# Fitting a nanobody to a bacterial peptidyl-prolyl cis-trans isomerase

This site on a bacterial peptidyl-prolyl cis-trans isomerase posed a mixed chemical problem: a binder had to cover aromatic and aliphatic side chains while accommodating nearby arginines, lysines and exposed backbone. All structures and mutational effects described here came from computational prediction, not measurement.

Target sequence: MSRQKLPSGLKIKDTQVGTGAVAERGKLVTIHYRCWQNKGESCGNSHETGQPYSFILGRRQAIAGLEYGVEGMKIGGIRQIVVSPHLAYGKNKVAGLPANAALRFEIELLNIQSPDPHQIPTTK

Starting nanobody: QVQLQESGGGLVQAGGSLRLSCTASGRTLKNNNMGWFRQAPGKEREFVATVFWNGIDTDYADSVKGRFTISRDNAKNTVYLQMNSLKPEDTAVYYCAAEKYETRPPVILEYYWGQGTQVTVSS

Structure prediction before any mutation:
Amino acid sequence: MSRQKLPSGLKIKDTQVGTGAVAERGKLVTIHYRCWQNKGESCGNSHETGQPYSFILGRRQAIAGLEYGVEGMKIGGIRQIVVSPHLAYGKNKVAGLPANAALRFEIELLNIQSPDPHQIPTTK
Amino acid sequence: QVQLQESGGGLVQAGGSLRLSCTASGRTLKNNNMGWFRQAPGKEREFVATVFWNGIDTDYADSVKGRFTISRDNAKNTVYLQMNSLKPEDTAVYYCAAEKYETRPPVILEYYWGQGTQVTVSS
């Protein structure tokens, strides 16, 4: 299935194109990320905690904008995205984010694995 | 508090159709993305479909694309799943889900869950 058409509300800029395998739906991806709002306020930074984030693309384990933003990246790539509210939290106020917050991410794709069917992370 | 109630499940022959409904109560979810998941015996719960709060954008698991259509009616606080061309492998308990927004880091997504409705597709 082709995923070349960007969804409405997502802007993508690759600052480094990776050379490895491509992130596609059904794969377990591992990323580092930074998240911030237009005024520079942080909404998370996995580099500071030292804990990369792993999730299965296409399983709705992460917000839509982040899933769509990682899809198509190659291992070793660094991508900046701007996520409109409808691909994030919409009109909801979440974790000190205002209603209708646009979110910015910088994503580094660290690894791609086929998930083990007996050890697939569960959706909470 | 949010409560989700599914309806419309049942027994159907392969090739048949069913329409599932999910009505939310306790508060309006018109600003929340909503969807359907399913769980077959002995398997993990898997994503089926989502409809975004704008009512226009949707996404589907590859296994159901072209056969299932999700929609929502915010005036009725209801989400629908039209399931066509059903196959025995679609047999599962189908769960309505609403995205639950937490104070934790914004990348992790949790859900309010319905109780589920059984769909059985016989060959």
């Amino acid at each position: 299935m082709s995923r070349q058409k960007l969804p409405s509300g997502l802007k993508i800029k690759d600052t480094q194109v990776g050379t490895g395998a491509v992130a596609e739906r059904g794969k377990l991806v591992t990323i580092h990320y930074r998240c911030w709002q237009n005024k520079g306020e942080s909404c998370g930074n996995s580099h500071e905690t030292g804990q990369p984030y792993s999730f299965i693309l296409g399983r709705r384990q992460a917000i839509a904008g982040l899933e769509y933003g990682v899809e198509g990246m190659k291992i070793g790539g660094i991508r900046q995205i701007v996520v409109s509210p409808h691909l994030a939290y919409g009109k909801n106020k979440v974790a000190g984010l205002p209603a209708n917050a646009a979110l910015r991410f910088e994503i580094e794709l660290l690894n791609i694995q086929s998930p083990d069917p007996h050890q697939i992370p569960t959706t909470k | 508090q949010v409560q989700l109630q599914e309806s419309g499940g049942g027994l159907v022959q392969a090739g048949g159709s069913l329409r599932l409904s999910c009505t939310a109560s306790g508060r309006t979810l018109k600003n929340n993305n909503m969807g359907w998941f399913r769980q077959a015996p002995g398997k993990e719960r898997e994503f089926v479909a989502t409809v975004f709060w704008n009512g226009i954008d949707t996404d589907y698991a590859d296994s159901v694309k072209g056969r299932f259509t999700i929609s929502r009616d915010n005036a009725k606080n209801t989400v629908y799943l039209q399931m066509n061309s059903l196959k025995p492998e679609d047999t599962a308990v189908y769960y309505c889900a609403a995205e639950k927004y937490e104070t934790r880091p914004p990348v992790i997504l949790e859900y309010y869950w319905g109780q589920g409705t059984q769909v059985t597709v016989s060959s």

Numbering is sequential along each chain. In the starting model, the nanobody's CDR3 lay against target residues Q61 to I63, its CDR2 met the helix containing target H86, and its framework touched the target's C-terminal tail. Each mutant was made from the running best, initially this design, and compared with it.

## 1. D59H

D59H, in CDR2, was predicted to diminish binding. The aspartate had formed salt bridges with target R25 and R60, whereas the mutant could not be placed confidently. A largely neutral histidine was probably a poor partner for two arginines.

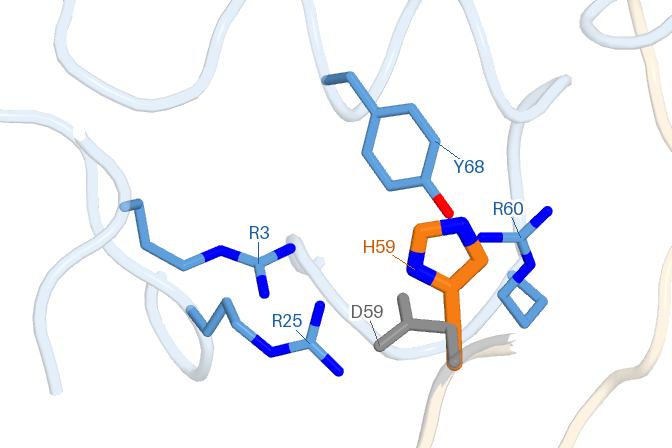
D59H overlaid on the earlier pose near target R25 and R60, with the old side chain gray, the new one orange and target residues blue. Only one of the repeated predictions is pictured each time, with dashes for its possible hydrogen bonds; a bond that most other predictions lack is treated as absent in the text.

## 2. L109W and E110T

This CDR3 pair was expected to reduce affinity. Binder L109 had packed against target A62 and I63 and shared a backbone hydrogen bond with Q61, while binder E110 had rested on target K124. No reliable complex emerged, and this mutant alone could not separate the two mutations.

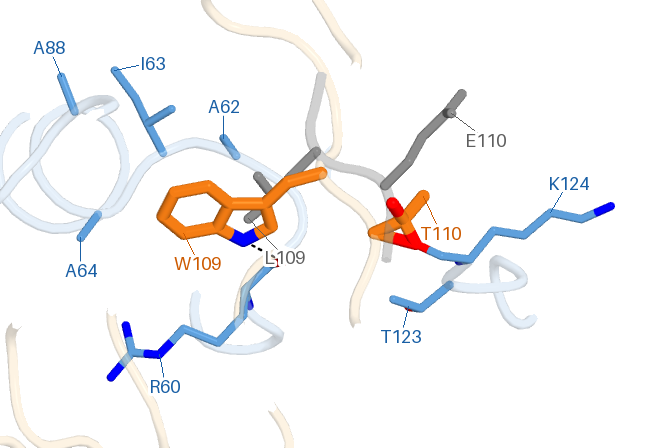
L109W and E110T with target A62, I63 and K124.

## 3. N31K and D57V

Together, N31K and D57V were predicted to be damaging, and the binding mode became uncertain. In CDR1, N31 had touched target K91 and hydrogen-bonded through its backbone to N92; in CDR2, D57 had hydrogen-bonded to target H86. Either placing lysine beside lysine or removing the polar group at 57 could have been responsible.

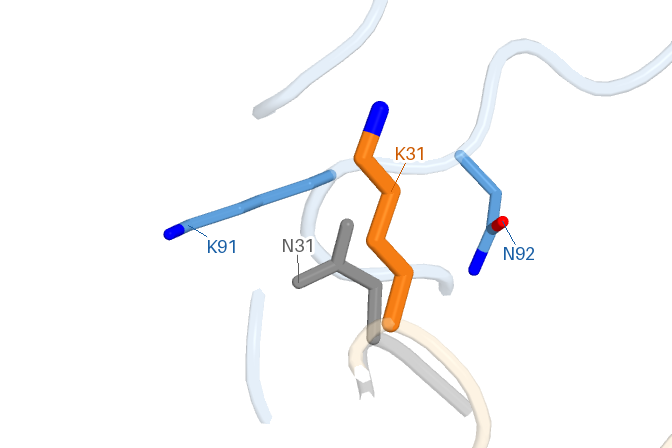
N31K beside target K91 and N92.

## 4. N31Q, N33F, E99D and V107I

These four mutations were expected to reduce affinity. Besides altering the contact at 31, they changed binder N33 and E99, which had only grazed target H86 and R60, respectively. They also enlarged binder V107, nestled among target Y33, Y53, L66 and F105. With no dependable pose, the cause remained unresolved.

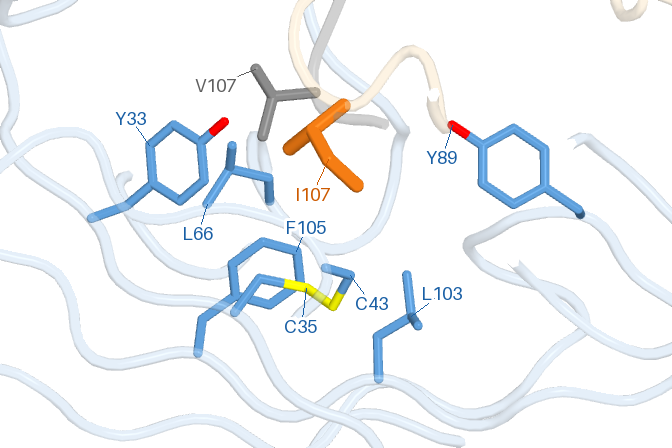
V107I among target Y33, L66 and F105.

## 5. L109W

On its own, L109W was predicted to diminish binding and gave no convincing complex. The indole was probably too bulky for leucine's place against target A62 and I63. This mutation could therefore account for the result of mutant 2 without E110T.

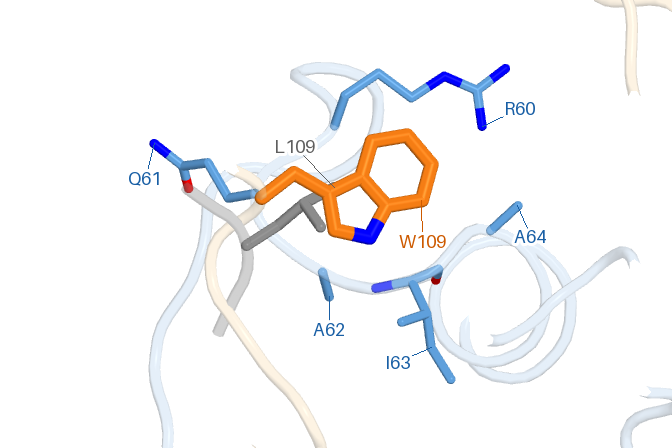
L109W beside target Q61, A62 and I63.

## 6. T103E and I108Q

The CDR3 combination T103E and I108Q was predicted to be advantageous and became the running best. Binder T103 had packed on target A95, and I108 on target Y53. The glutamate now only brushed A95, while the glutamine lightly touched target Y53, Q61, A62 and K124. These looser contacts did not explain the gain.

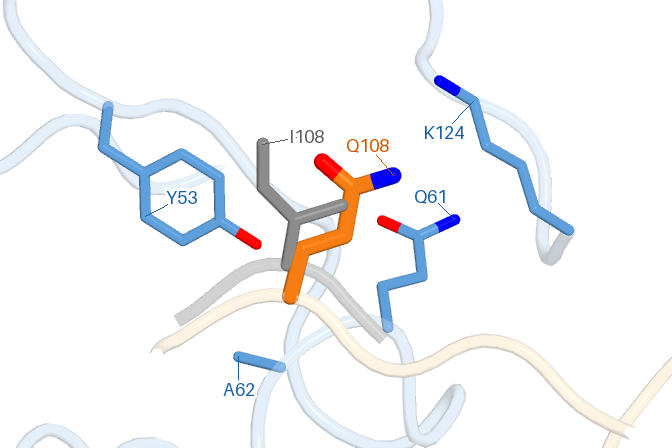
I108Q with target Y53, Q61, A62 and K124.

## 7. P106Y

P106Y was predicted to be severely damaging. The CDR3 proline had made a backbone hydrogen bond to target Y89, but the tyrosine mutant found no well-defined position. Proline restricts backbone rotation, so the substitution may have loosened the loop as well as crowding it.

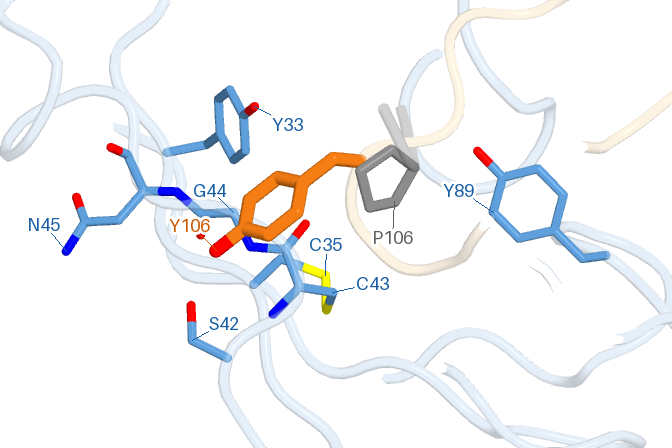
P106Y overlaid on the earlier pose near target Y33, C43 and Y89.

## 8. E110R

E110R was predicted to be tolerated, with no clear change, and was not carried forward. Arginine packed against target K124 as glutamate had. The indifference to charge reversal suggested that this contact depended little on electrostatics.

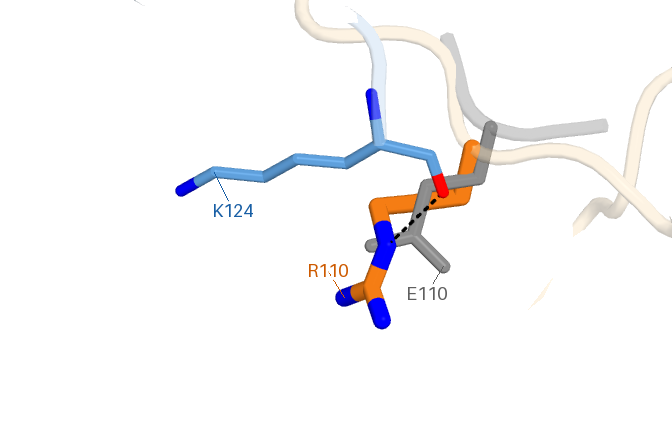
E110R beside target K124.

## 9. L109Q

L109Q was expected to reduce affinity sharply. Leucine's packing on target A62 and I63 and its backbone bond to Q61 gave way to an uncertain pose. Glutamine is not much larger but is polar, so this position appeared to need hydrophobicity as well as a suitable size.

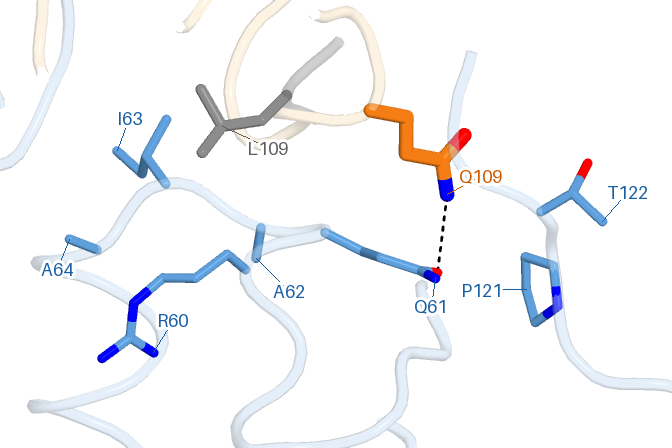
L109Q beside target Q61, A62 and I63.

## 10. N31K and E103L

Combining N31K with E103L was predicted to diminish binding greatly, and no trustworthy complex resulted. In the running best, binder N31 had only skimmed target K91 and N92, and E103 had skimmed A95. Repulsion from K91 was plausible, as in mutant 3, but N31K was never tested alone.

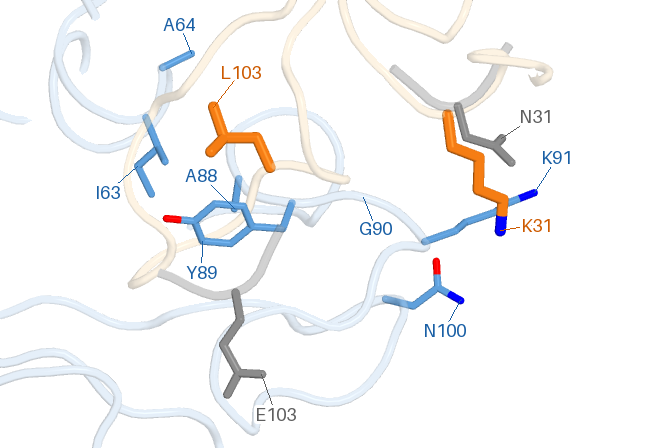
N31K and E103L overlaid on the earlier pose near target A88, Y89 and K91.

## 11. D59T

The prediction for D59T was strongly damaging, with no settled binding mode. The aspartate had bridged target R25 and R60 and both packed against and hydrogen-bonded to Y68. Threonine, like histidine, offered polarity without negative charge, pointing to the carboxylate as the important feature.

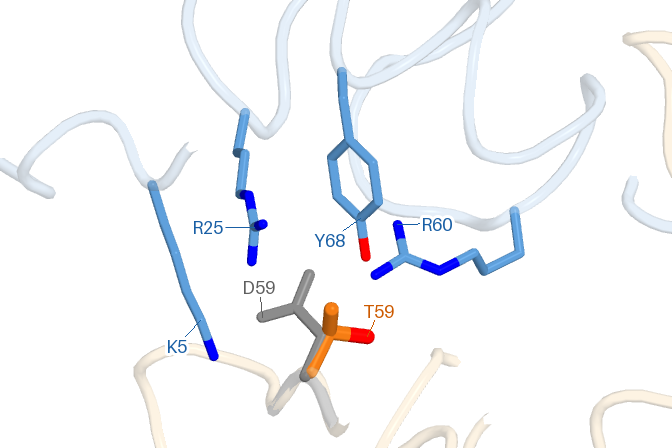
D59T overlaid on the earlier pose near target R25, R60 and Y68.

## 12. E110Y

E110Y was predicted to boost binding and became the running best. Tyrosine kept the packing on target K124, and binder Q108 gained hydrogen bonds to target Y53 and the backbone of Q61. The ring may have given the lysine's aliphatic stem a broader surface than glutamate or arginine did, steadying the adjoining loop.

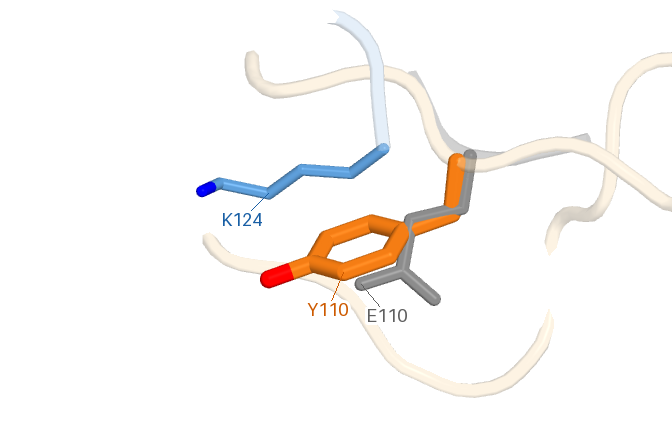
E110Y beside target K124.

## 13. V107I and Y110E

V107I with the reversion Y110E was expected to reduce affinity. Isoleucine retained valine's hydrophobic partners and its backbone bond to target I63. Glutamate still touched target K124, as binder W113 now did too, but binder Q108 lost both new hydrogen bonds. The reversion could explain this, leaving the effect of isoleucine uncertain.

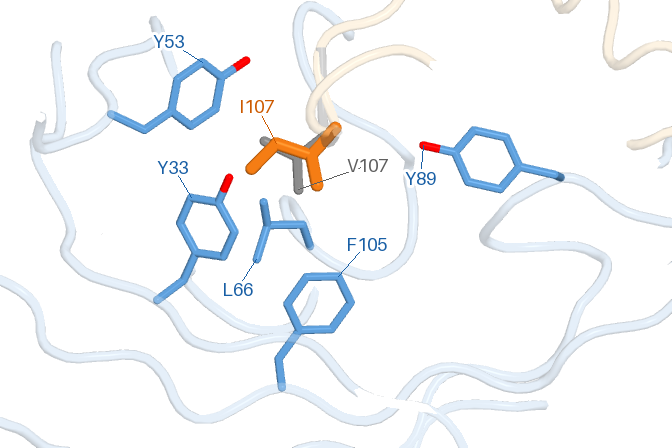
V107I among target Y33, Y53, L66 and F105.

## 14. N31D and P105A

N31D with P105A was expected to enhance affinity and became the running best. Aspartate formed a salt bridge with target K91, replacing asparagine's backbone bond to N92, while binder position 105 had no consistent contact before or after.

Elsewhere, binder Y101 gained packing on target I63 and a hydrogen bond to the A88 backbone, although binder K30 approached the like-charged K91 and binder Y111 lost its backbone bond to target K124. Charge pairing was a plausible benefit, but so was altered CDR3 flexibility.

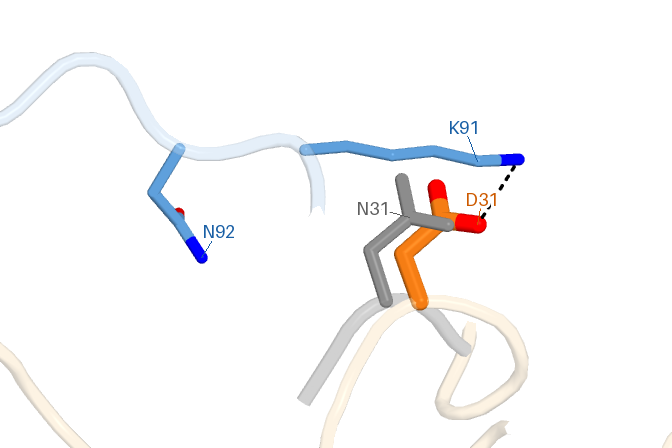
N31D beside target K91 and N92.

## 15. D57Y and R104Y

This pair was predicted to be highly damaging and could not be positioned reliably. Binder D57 had packed on target P7 and hydrogen-bonded to S8 and H86, whereas binder R104 had no persistent partner. Either disrupting that polar network or changing the CDR3 conformation could have caused the loss.

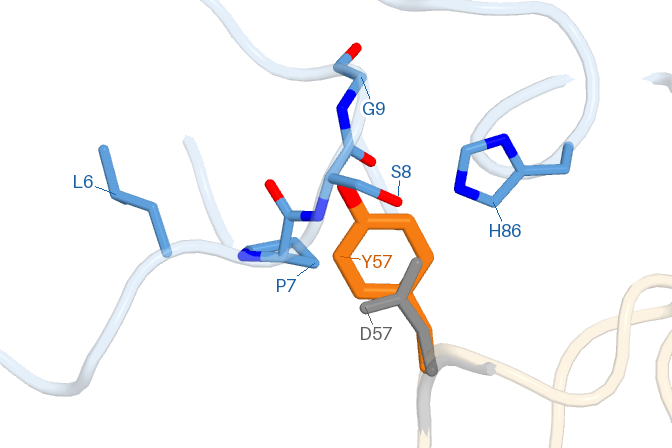
D57Y overlaid on the earlier pose near target P7, S8 and H86.

## 16. V107Q and L109I

V107Q with L109I was predicted to diminish binding, although both backbone hydrogen bonds survived. Glutamine hydrogen-bonded to target Y33 but gave up valine's packing on L66 and F105. Isoleucine kept target A62 and I63 but no longer packed on Q61, and binder Y101 lost its recent gains. The new polar bond and some added framework contacts apparently did not compensate, though neither mutation was isolated.

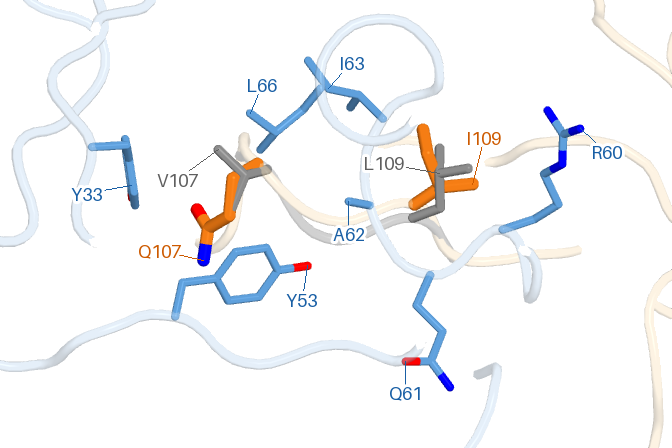
V107Q and L109I with target Y33, Y53, Q61, I63 and L66.

## 17. W53A, G55A, D57Y and E102D

These four mutations were predicted to boost binding and were carried forward. Binder W53 had covered target P85, H86, G90 and K91, but alanine made no stable contact. Binder Y57 hydrogen-bonded to target S8 and packed on H86. The new A55 and D102 had no regular partners, although E102 had grazed target V94.

Binder D31 exchanged its salt bridge for a backbone bond to target N92, and binder N33 and N54 lost hydrogen bonds to H86. Removing the tryptophan may have let CDR2 accommodate the tyrosine, but the contacts did not establish this. The contrast with mutant 15 showed that D57Y could not be judged apart from its companions.

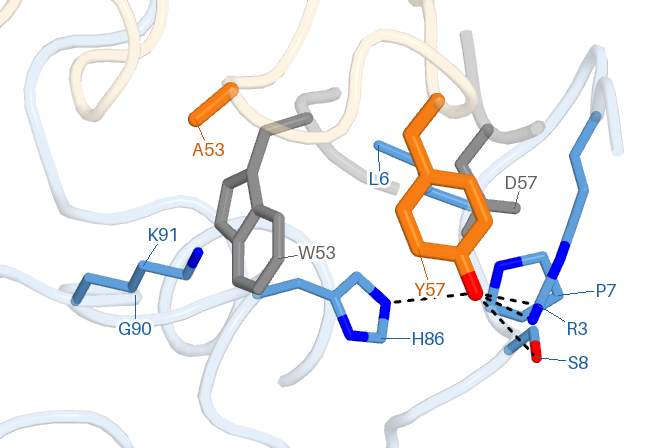
D57Y and W53A with target S8, H86, G90 and K91.

## What the predictions favored

Mutant 17 was the overall best, with a confidently modelled interface and predicted binding far above that of the starting design. It carried N31D, W53A, G55A, D57Y, E102D, T103E, P105A, I108Q and E110Y.

Final nanobody: QVQLQESGGGLVQAGGSLRLSCTASGRTLKDNNMGWFRQAPGKEREFVATVFANAIYTDYADSVKGRFTISRDNAKNTVYLQMNSLKPEDTAVYYCAAEKYDERAPVQLYYYWGQGTQVTVSS

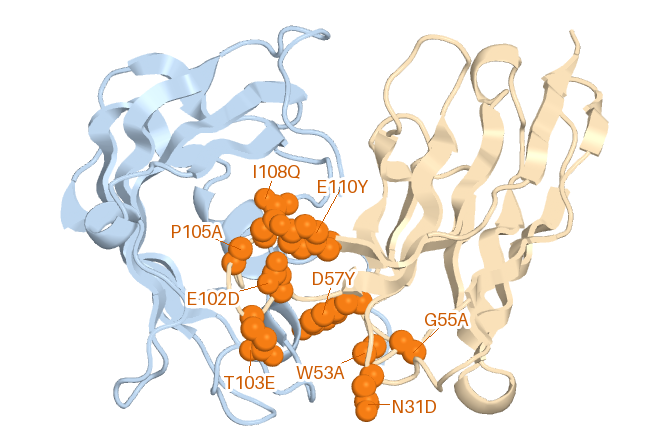
The final complex, with the target pale blue, the nanobody pale orange and side chains that differ from the start as orange spheres.

The predictions favored a CDR3 anchored by backbone hydrogen bonds to target Y89, I63 and Q61. This meant proline at binder position 106, a compact hydrophobe at 107 among target Y33, Y53, L66 and F105, and leucine at 109 against target A62 and I63. Beside this core, glutamine at 108 supplied hydrogen bonds, and tyrosine at 110 suited target K124 better than either charged residue tried.

Around the basic rim, the models favored aspartate at binder position 59, facing target R25 and Y68. Aspartate at 31, glutamate at 103 and tyrosine at 57 were supported only in combination with other mutations. The clearest things to avoid were removing the charge at 59, replacing proline 106 with a bulky ring, and putting an oversized or polar side chain at 109. Lysine at 31 and glutamine at 107 were also disfavored, on less direct evidence.